A nanobody against TsaB from Helicobacter

The starting design was a 123-residue nanobody that sat against a strand and a neighbouring helix of TsaB, a protein required for threonylcarbamoyladenosine formation in tRNA, from an unclassified Helicobacter. All structures and effects on binding described here were computed rather than measured.

Target sequence: MNTQQHKCDICLISVSSPILLGIYIDNKLIKKFESIGKTSDILPQLFSEVMNEYCINRVFYANGPGNFSALKLTHIFLQTLSIINNIELFCVDSFYFTKDDFIEAYGRIHFLKENNDIKTIKLESKQNAVFKLPFVLDATRFSNSCFPLYILPATIGV

Starting nanobody: QVQLQESGGGLVQAGDSLRLSCAASGRSISDYLVGWFRQAPGKEREFVAASGSETEYADSVKGRFTISRNNAKNTVYLQMNSLKPEDTAVYYCVAATIVADIRDIGRASQKYWGQGTQVTVSS

A model of the two together, with the target as the first chain:
């Protein structure tokens, strides 16, 4: 009985809702999943479903900015997965995955990327970024030095 | 473990409107992608509408039906306007945690169906 699985790469966007996961073969998106559930519940379920059919080689993901709790949970989950399954991790900031200028932080505070610097700005109205998985996976756009990007708004009343 | 129960079906005339409700219990519906399917006598269950990151409708109902949800009331809705005899079916609510294509929410690995509610549209 031959149970050899296809090798794949994964792209994961789990910095906010929705959570998006893409499966790539030869750098092309062949299947995608979405969920609006909690990161702690969804990431194990998603990767279990993928690993039933595929042998994961590399994971490419958004390391932030985004929802603080989602970033932490994603980091812990992927680091654990990498060690246990010998999976390479690569990351890029969240702005790579959207054409929108602003990513929601909290209330009217938003993240903005200018000249490779990510900072906060308060807008007159709430703006929501739409994230999308790339059709073609370009590994040269990602780093192998991955830390959560915790960008805090300036505190008031220190 | 979410449980779904539809209501609001009935007998109506062509051109009428109906609003179907799908009450969720056991879990918060806010954690689920949701949709509506229907099954006419002698036919397979077919996609009607689903609400994920984007909202999708079957071509036969687009512009007439609207899916919505109220997470505070733990309820999903289907507003059906300009009803036709062809809309006669049992309507089923579905919830799923993860979907590959929102139109295929009824084939998700972890999905939960309601009991169904009959809608009959007379000419």
């Amino acid at each position: 009985m031959n149970t050899q699985q296809h090798k794949c790469d994964i792209c994961l966007i789990s910095v906010s809702s929705p959570i998006l996961l893409g499966i790539y073969i030869d750098n092309k998106l062949i299947k995608k999943f979405e969920s609006i559930g909690k990161t702690s519940d969804i990431l194990p379920q998603l990767f279990s479903e993928v690993m039933n059919e595929y042998c994961i080689n590399r994971v490419f993901y958004a390391n932030g900015p985004g929802n603080f709790s989602a970033l932490k949970l994603t980091h812990i989950f992927l680091q654990t997965l990498s060690i246990i399954n010998n999976i390479e991790l690569f990351c890029v900031d969240s702005f790579y995955f959207t054409k929108d200028d602003f990513i929601e932080a909290y209330g009217r505070i938003h993240f903005l990327k200018e000249n490779n610097d990510i900072k906060t700005i308060k807008l007159e109205s709430k703006q929501n970024a739409v994230f999308k998985l790339p059709f073609v996976l370009d590994a040269t756009r990602f780093s192998n030095s991955c830390f959560p990007l915790y960008i805090l708004p300036a505190t008031i009343g220190v | 473990q979410v449980q779904l129960q539809e209501s609001g079906g009935g007998l109506v005339q062509a051109g009428d409107s109906l609003r179907l409700s799908c009450a969720a219990s056991g879990r918060s519906i806010s954690d689920y992608l949701v949709g509506w399917f229907r099954q006419a006598p002698g036919k397979e269950r077919e996609f009607v509408a689903a609400s994920g990151s984007e909202t999708e409708y079957a071509d036969s109902v687009k512009g007439r039906f609207t899916i919505s949800r109220n997470n505070a009331k733990n309820t999903v809705y289907l507003q059906m306007n300009s009803l036709k005899p062809e809309d006669t079916a049992v309507y089923y609510c579905v919830a799923a945690t993860i979907v590959a294509d929102i139109r295929d929410i009824g084939r998700a690995s972890q999905k939960y169906w309601g009991q169904g509610t009959q809608v009959t549209v007379s000419s």

Residues are numbered sequentially along each chain, not by an antibody scheme. In CDR3, Val99 formed a backbone-to-backbone hydrogen bond with target Glu34, Ile98 nestled against target Phe33, Ile42, Gln45 and Leu46, and Ala100 rested on target Phe33. Binder Thr97 hydrogen-bonded to target Ser35 and Gln45, and binder Ser109 to target Glu49. Leu33 of CDR1 lay against target Glu34 and Ile36, while Ser53 of CDR2 hydrogen-bonded to the same glutamate. This design was the initial reference, the best so far on which substitutions were made.

The first design combined Leu33 to Glu with Ser53 to Tyr and was predicted to weaken binding greatly. No reliable bound arrangement emerged. Placing a carboxylate beside target Glu34 may have caused repulsion, although the bulky tyrosine could also have contributed.

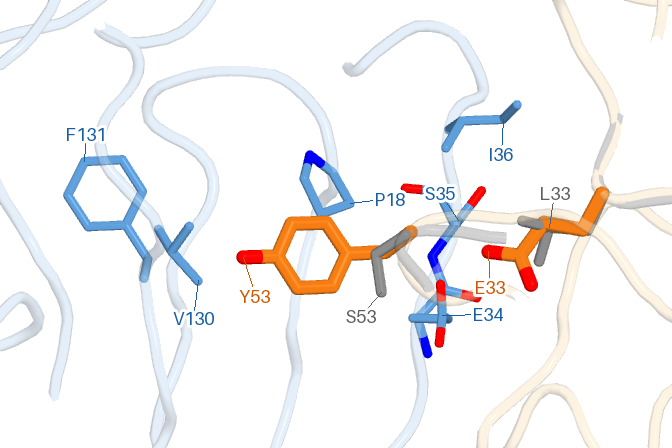
Leu33 to Glu and Ser53 to Tyr are laid onto the reference pose near target Pro18, Glu34 and Ile36, with old side chains gray, new ones orange and target residues blue. The close-ups each come from a single predicted structure, whose polar contacts are dashed; some don't hold up in repeat predictions, and the text doesn't count them.

Thr97 to Asn, in CDR3, was expected to reduce affinity. The threonine's hydrogen bonds to target Ser35 and Gln45 gave way to bonds with the backbone of target Ile36, and binder Val99 lost its packing against target Glu34. The new bonds apparently did not compensate for losing a link between strand and helix.

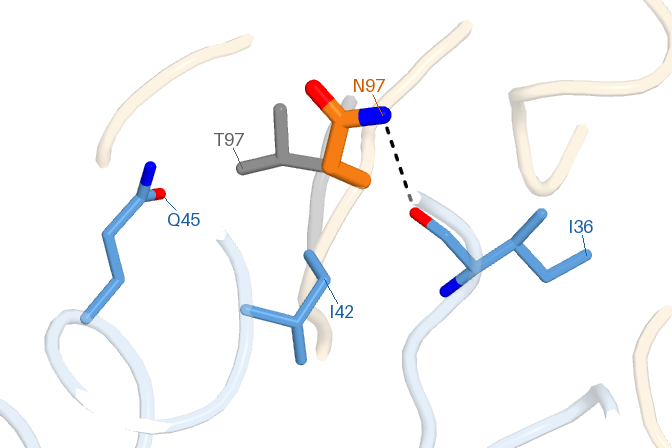
Thr97 to Asn is shown with target Ile36, Ile42 and Gln45.

Together, Ser53 to Arg and Thr97 to Asp were predicted to weaken binding severely. Two small hydroxyl-bearing residues, which had hydrogen-bonded to target Glu34, Ser35 and Gln45, became charged. The nanobody could not be placed with confidence, and the two effects could not be separated.

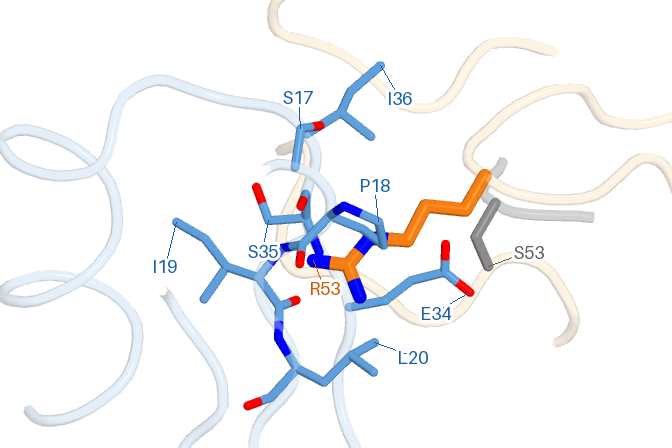
Ser53 to Arg is laid onto the reference pose near target Pro18, Glu34 and Ile36.

The CDR1 pair Tyr32 to Gln and Leu33 to Glu was expected to reduce affinity sharply. Position 32 only grazed target Ile36 either way. Glu33 kept contact with that isoleucine and hydrogen-bonded to its backbone, but binder Ser53 traded its backbone hydrogen bond to target Glu34 for packing, and binder Glu54 came close to the same carboxylate. Crowding of negative charge was a plausible cause.

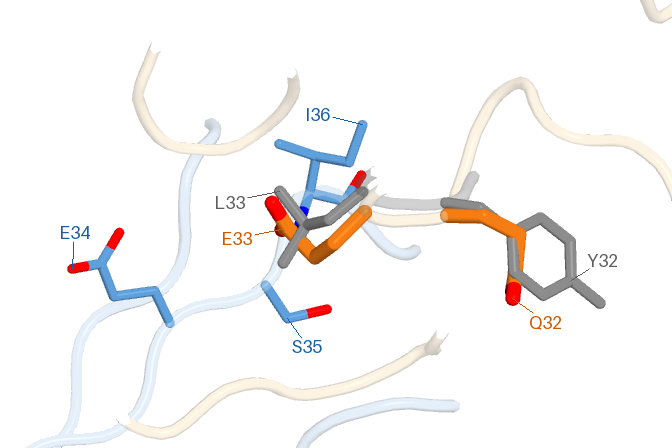
Tyr32 to Gln and Leu33 to Glu appear beside target Glu34, Ser35 and Ile36.

Ala96 to Gly was predicted to weaken binding greatly. The alanine had no persistent contact with the target, yet the glycine design had no dependable pose. Contacts did not explain this; glycine may have loosened the backbone just ahead of the binding stretch of CDR3.

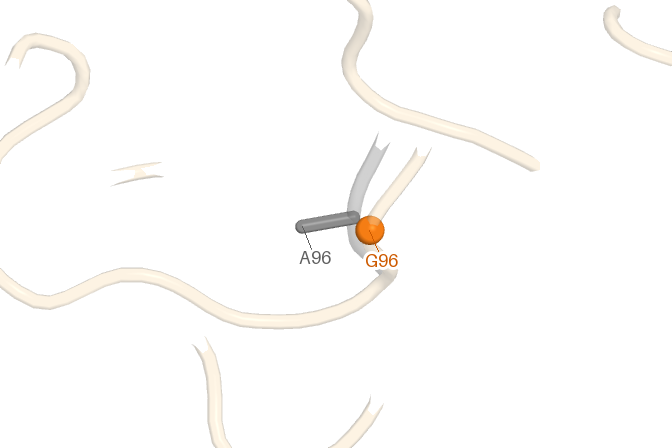
Ala96 to Gly is shown with no target residue near enough to draw.

Combining Asp31 to Asn in CDR1 with Gly52 to Ser in CDR2 was expected to reduce affinity substantially. Before and after, position 31 only brushed target Ile36, Gly37 and Lys38, and position 52 scarcely reached target Glu34. Binder Val99 lost its packing on that glutamate, but so modest a change left the size of the effect unexplained.

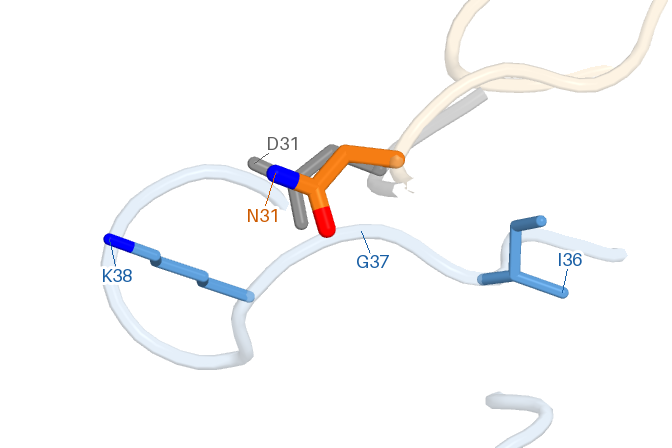
Asp31 to Asn appears next to target Ile36, Gly37 and Lys38.

A design carrying Thr97 to Tyr and Ser109 to Arg was predicted to weaken binding markedly. The original CDR3 residues had hydrogen-bonded to Gln45 and Glu49 on the target helix. Arginine could in principle pair with that glutamate, but no credible complex was obtained, perhaps because one or both larger side chains did not fit.

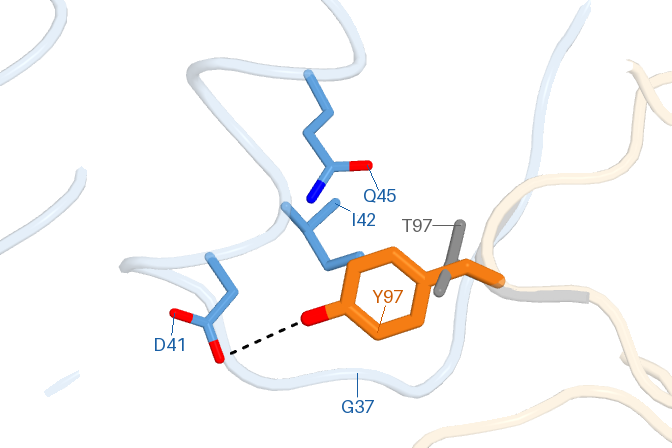
Thr97 to Tyr is shown with target Gly37, Asp41, Ile42 and Gln45.

Changing Leu33 to Trp was expected to reduce affinity. The indole lay against target Glu34 and Ile36 as leucine had, but binder Ser53 lost its backbone hydrogen bond to that glutamate, and binder Glu54 drew near its like charge. The large ring may have shifted CDR2 unfavorably.

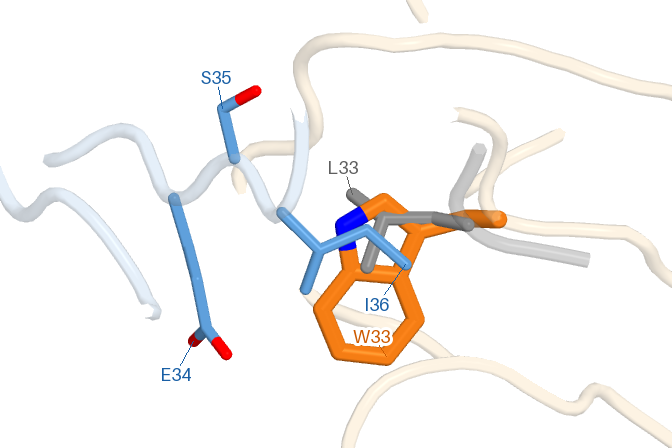
Leu33 to Trp appears against target Glu34, Ser35 and Ile36.

Tyr32 to Arg with Ile98 to Pro was predicted to weaken binding drastically, and the pose became uncertain. The tyrosine had been peripheral, whereas the isoleucine had engaged target Phe33, Ile42, Gln45 and Leu46. Proline offers less reach and restricts the backbone, making it a likely contributor, though it was not tested alone.

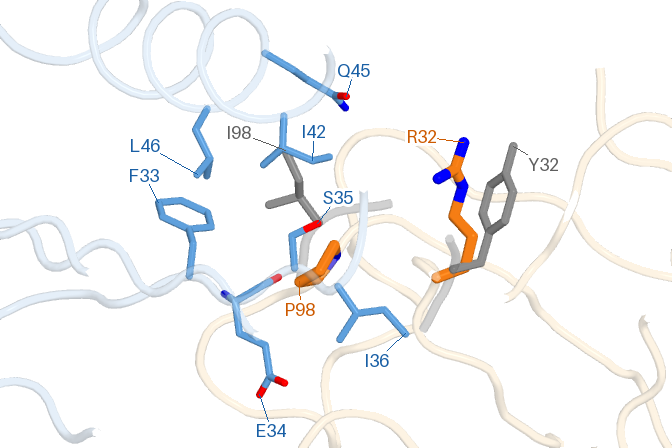
Ile98 to Pro and Tyr32 to Arg are laid onto the reference pose near target Phe33, Ile36, Ile42 and Leu46.

Val99 to Ile was expected to reduce affinity steeply. Valine had both packed against target Glu34 and paired with its backbone; with one more methylene group, no convincing pose was found. That close backbone approach may have left little spare room.

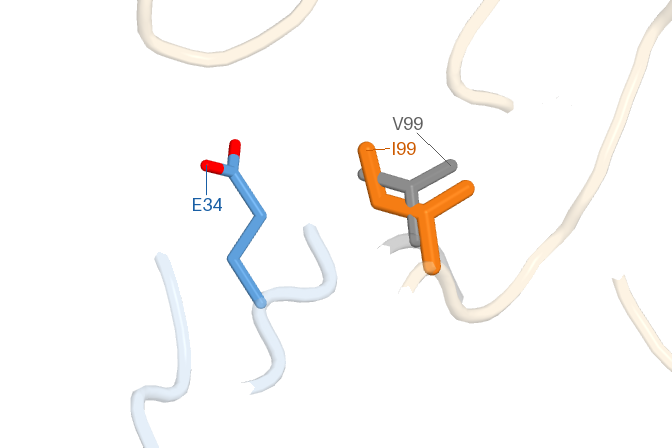
Val99 to Ile is shown beside target Glu34.

Leu33 to Tyr together with Ser53 to Ile was predicted to strengthen binding. Tyr33 spread across target Glu34, Ser35 and Ile36 and added hydrogen bonds to the glutamate and the serine's backbone. Ile53 gave up the old hydrogen bonds to target Glu34 for nonpolar contact with target Pro18 and Ile36. The pair seemed to suit this partly polar, partly hydrophobic surface, and both substitutions were carried forward in the new reference.

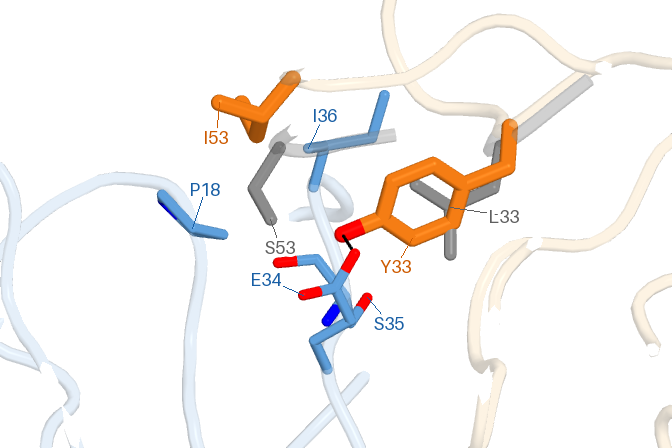
Leu33 to Tyr and Ser53 to Ile appear with target Pro18, Glu34, Ser35 and Ile36.

On that background, Tyr32 to Ile was expected to enhance affinity. Neither residue made more than glancing contact with target Ile36, but the hydrogen bond from binder Thr97 to target Gln45, seen in the starting design, was regained. The benefit was probably indirect, through the seating of the loops. This design became the reference.

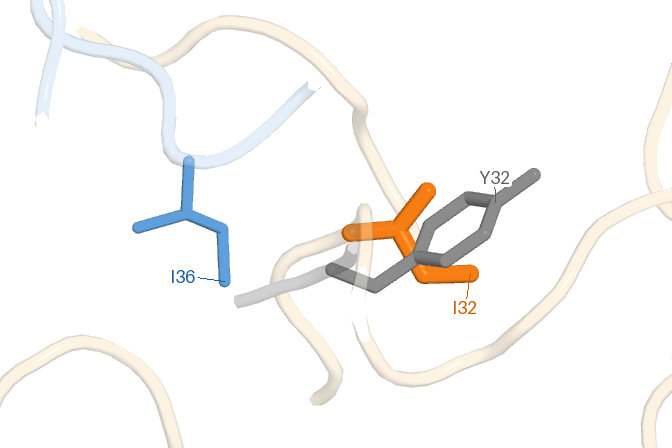
Tyr32 to Ile is shown near target Ile36.

Ile98 to Arg was predicted to weaken binding greatly. The modelled complex was too uncertain to assign new contacts. The hydrophobic patch of target Phe33, Ile42 and Leu46, which isoleucine had covered, presumably offered little to offset the burial of a charged group.

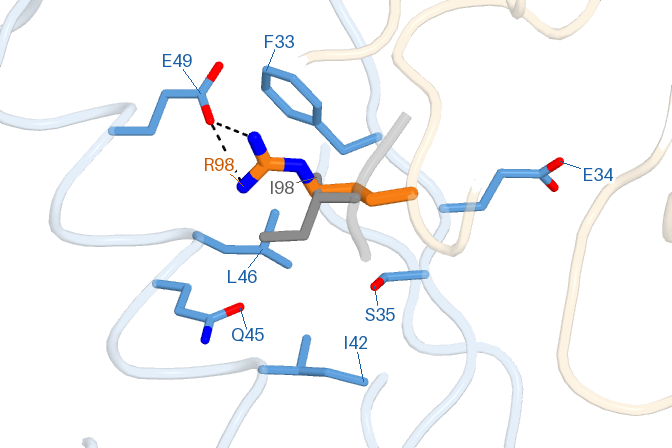
Ile98 to Arg appears among target Phe33, Ile42, Gln45, Leu46 and Glu49.

Returning Tyr33 to Leu was expected to reduce affinity. Leucine retained contact with target Ile36 but lost the hydrogen bond to target Glu34 and the broader packing along the strand. Binder Ile53 also shifted from target Ile36 to Glu34. This comparison isolated a contribution from the tyrosine, at least with Ile32 and Ile53 in the binder.

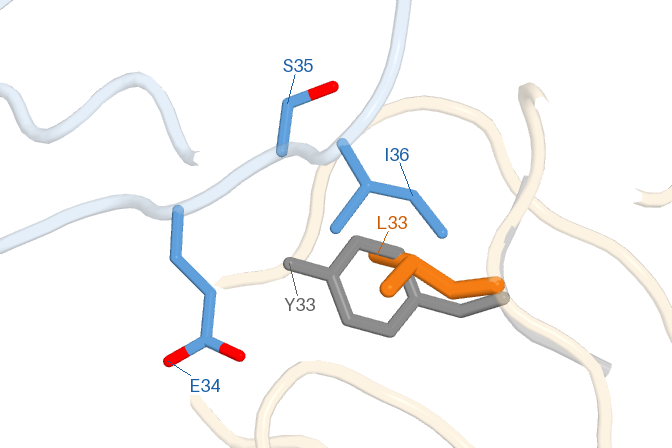
Tyr33 to Leu is shown against target Glu34, Ser35 and Ile36.

Asp31 to Leu was predicted to leave binding essentially unchanged. In the current reference the aspartate formed a salt bridge with target Lys38; leucine instead leaned on target Gly37 and Lys38. One interaction seemed to offset the other, and the aspartate was retained.

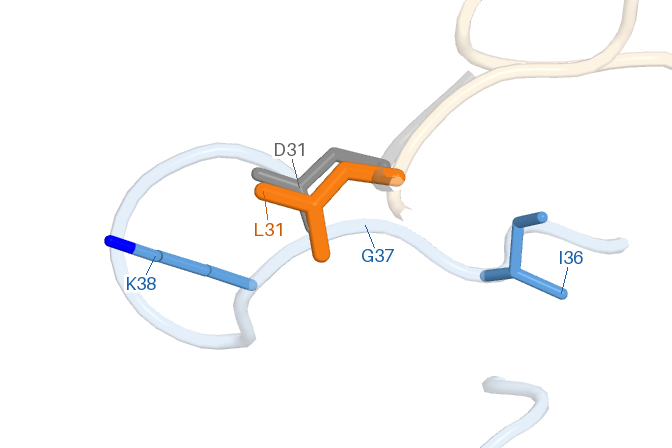
Asp31 to Leu appears beside target Ile36, Gly37 and Lys38.

Pairing Tyr33 to Asp with Ile53 to Met was expected to reduce affinity severely, and gave no trustworthy pose. Aspartate removed the ring and introduced negative charge at a position facing target Glu34, while flexible methionine replaced the branched residue on target Pro18 and Ile36. Either could have been responsible.

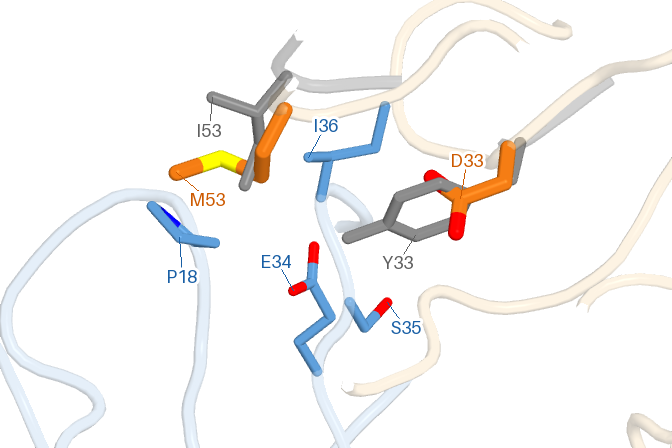
Tyr33 to Asp and Ile53 to Met are laid onto the reference pose near target Pro18, Glu34 and Ile36.

Tyr33 to Ser was predicted to weaken binding. Serine lost the hydrogen bond to target Glu34 and hardly reached target Ile36, and binder Ile53 again moved from that isoleucine to the glutamate. A hydroxyl alone appeared insufficient without a ring to position it and cover the strand.

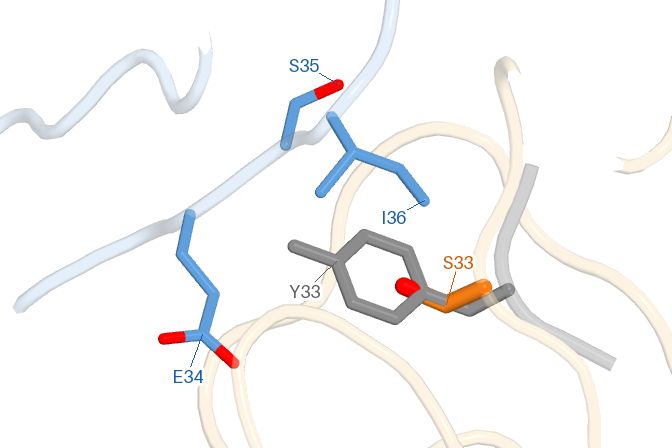
Tyr33 to Ser is shown with target Glu34, Ser35 and Ile36.

Val99 to Ser was expected to reduce affinity greatly. Serine could in principle have kept valine's backbone hydrogen bond to target Glu34, yet no reliable complex emerged. Valine's packing and its preference for an extended backbone may both have supported that pairing.

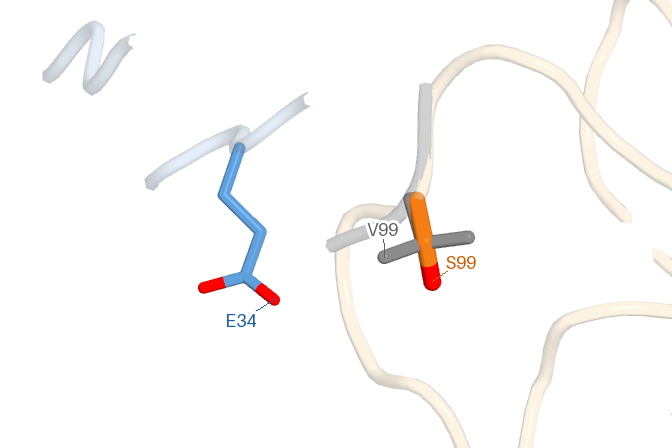
Val99 to Ser appears next to target Glu34.

The best design overall carried Tyr32 to Ile, Leu33 to Tyr and Ser53 to Ile, and was predicted to bind more strongly than the starting nanobody.

Final nanobody: QVQLQESGGGLVQAGDSLRLSCAASGRSISDIYVGWFRQAPGKEREFVAASGIETEYADSVKGRFTISRNNAKNTVYLQMNSLKPEDTAVYYCVAATIVADIRDIGRASQKYWGQGTQVTVSS

Its interface, modelled with moderate confidence, preserved the original CDR3 contacts. It also included salt bridges from binder Arg27 to target Asp41 and from binder Asp31 to target Lys38, and a hydrogen bond from binder Gln110 to target Gln45.

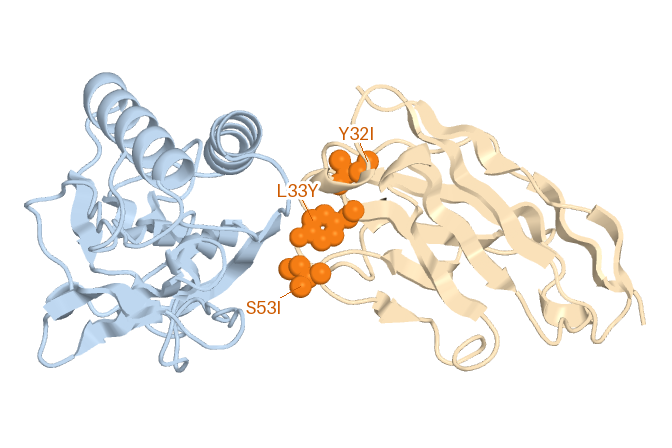
The final complex shows the target in pale blue and the binder in pale orange, with side chains that differ from the start as orange spheres.

Against this target, the predictions favored a binder that followed the strand around target Glu34 and covered the hydrophobic patch between strand and helix. In CDR3 this meant a small hydrogen-bonding threonine at 97, a branched nonpolar isoleucine at 98 and valine at 99, supported by Ala100 and Ser109. In the other loops they favored tyrosine at 33, which both packed and hydrogen-bonded, accompanied by isoleucine at 53 and 32, while position 31 accepted either aspartate or leucine. They disfavored glycine at 96, arginine at 98, either a larger or a smaller polar replacement at 99, and tryptophan or serine at 33. Every design that replaced binder Thr97 was also predicted to bind less well, as was every design with an acidic residue at 33 facing target Glu34, although those acids were only tried alongside other substitutions.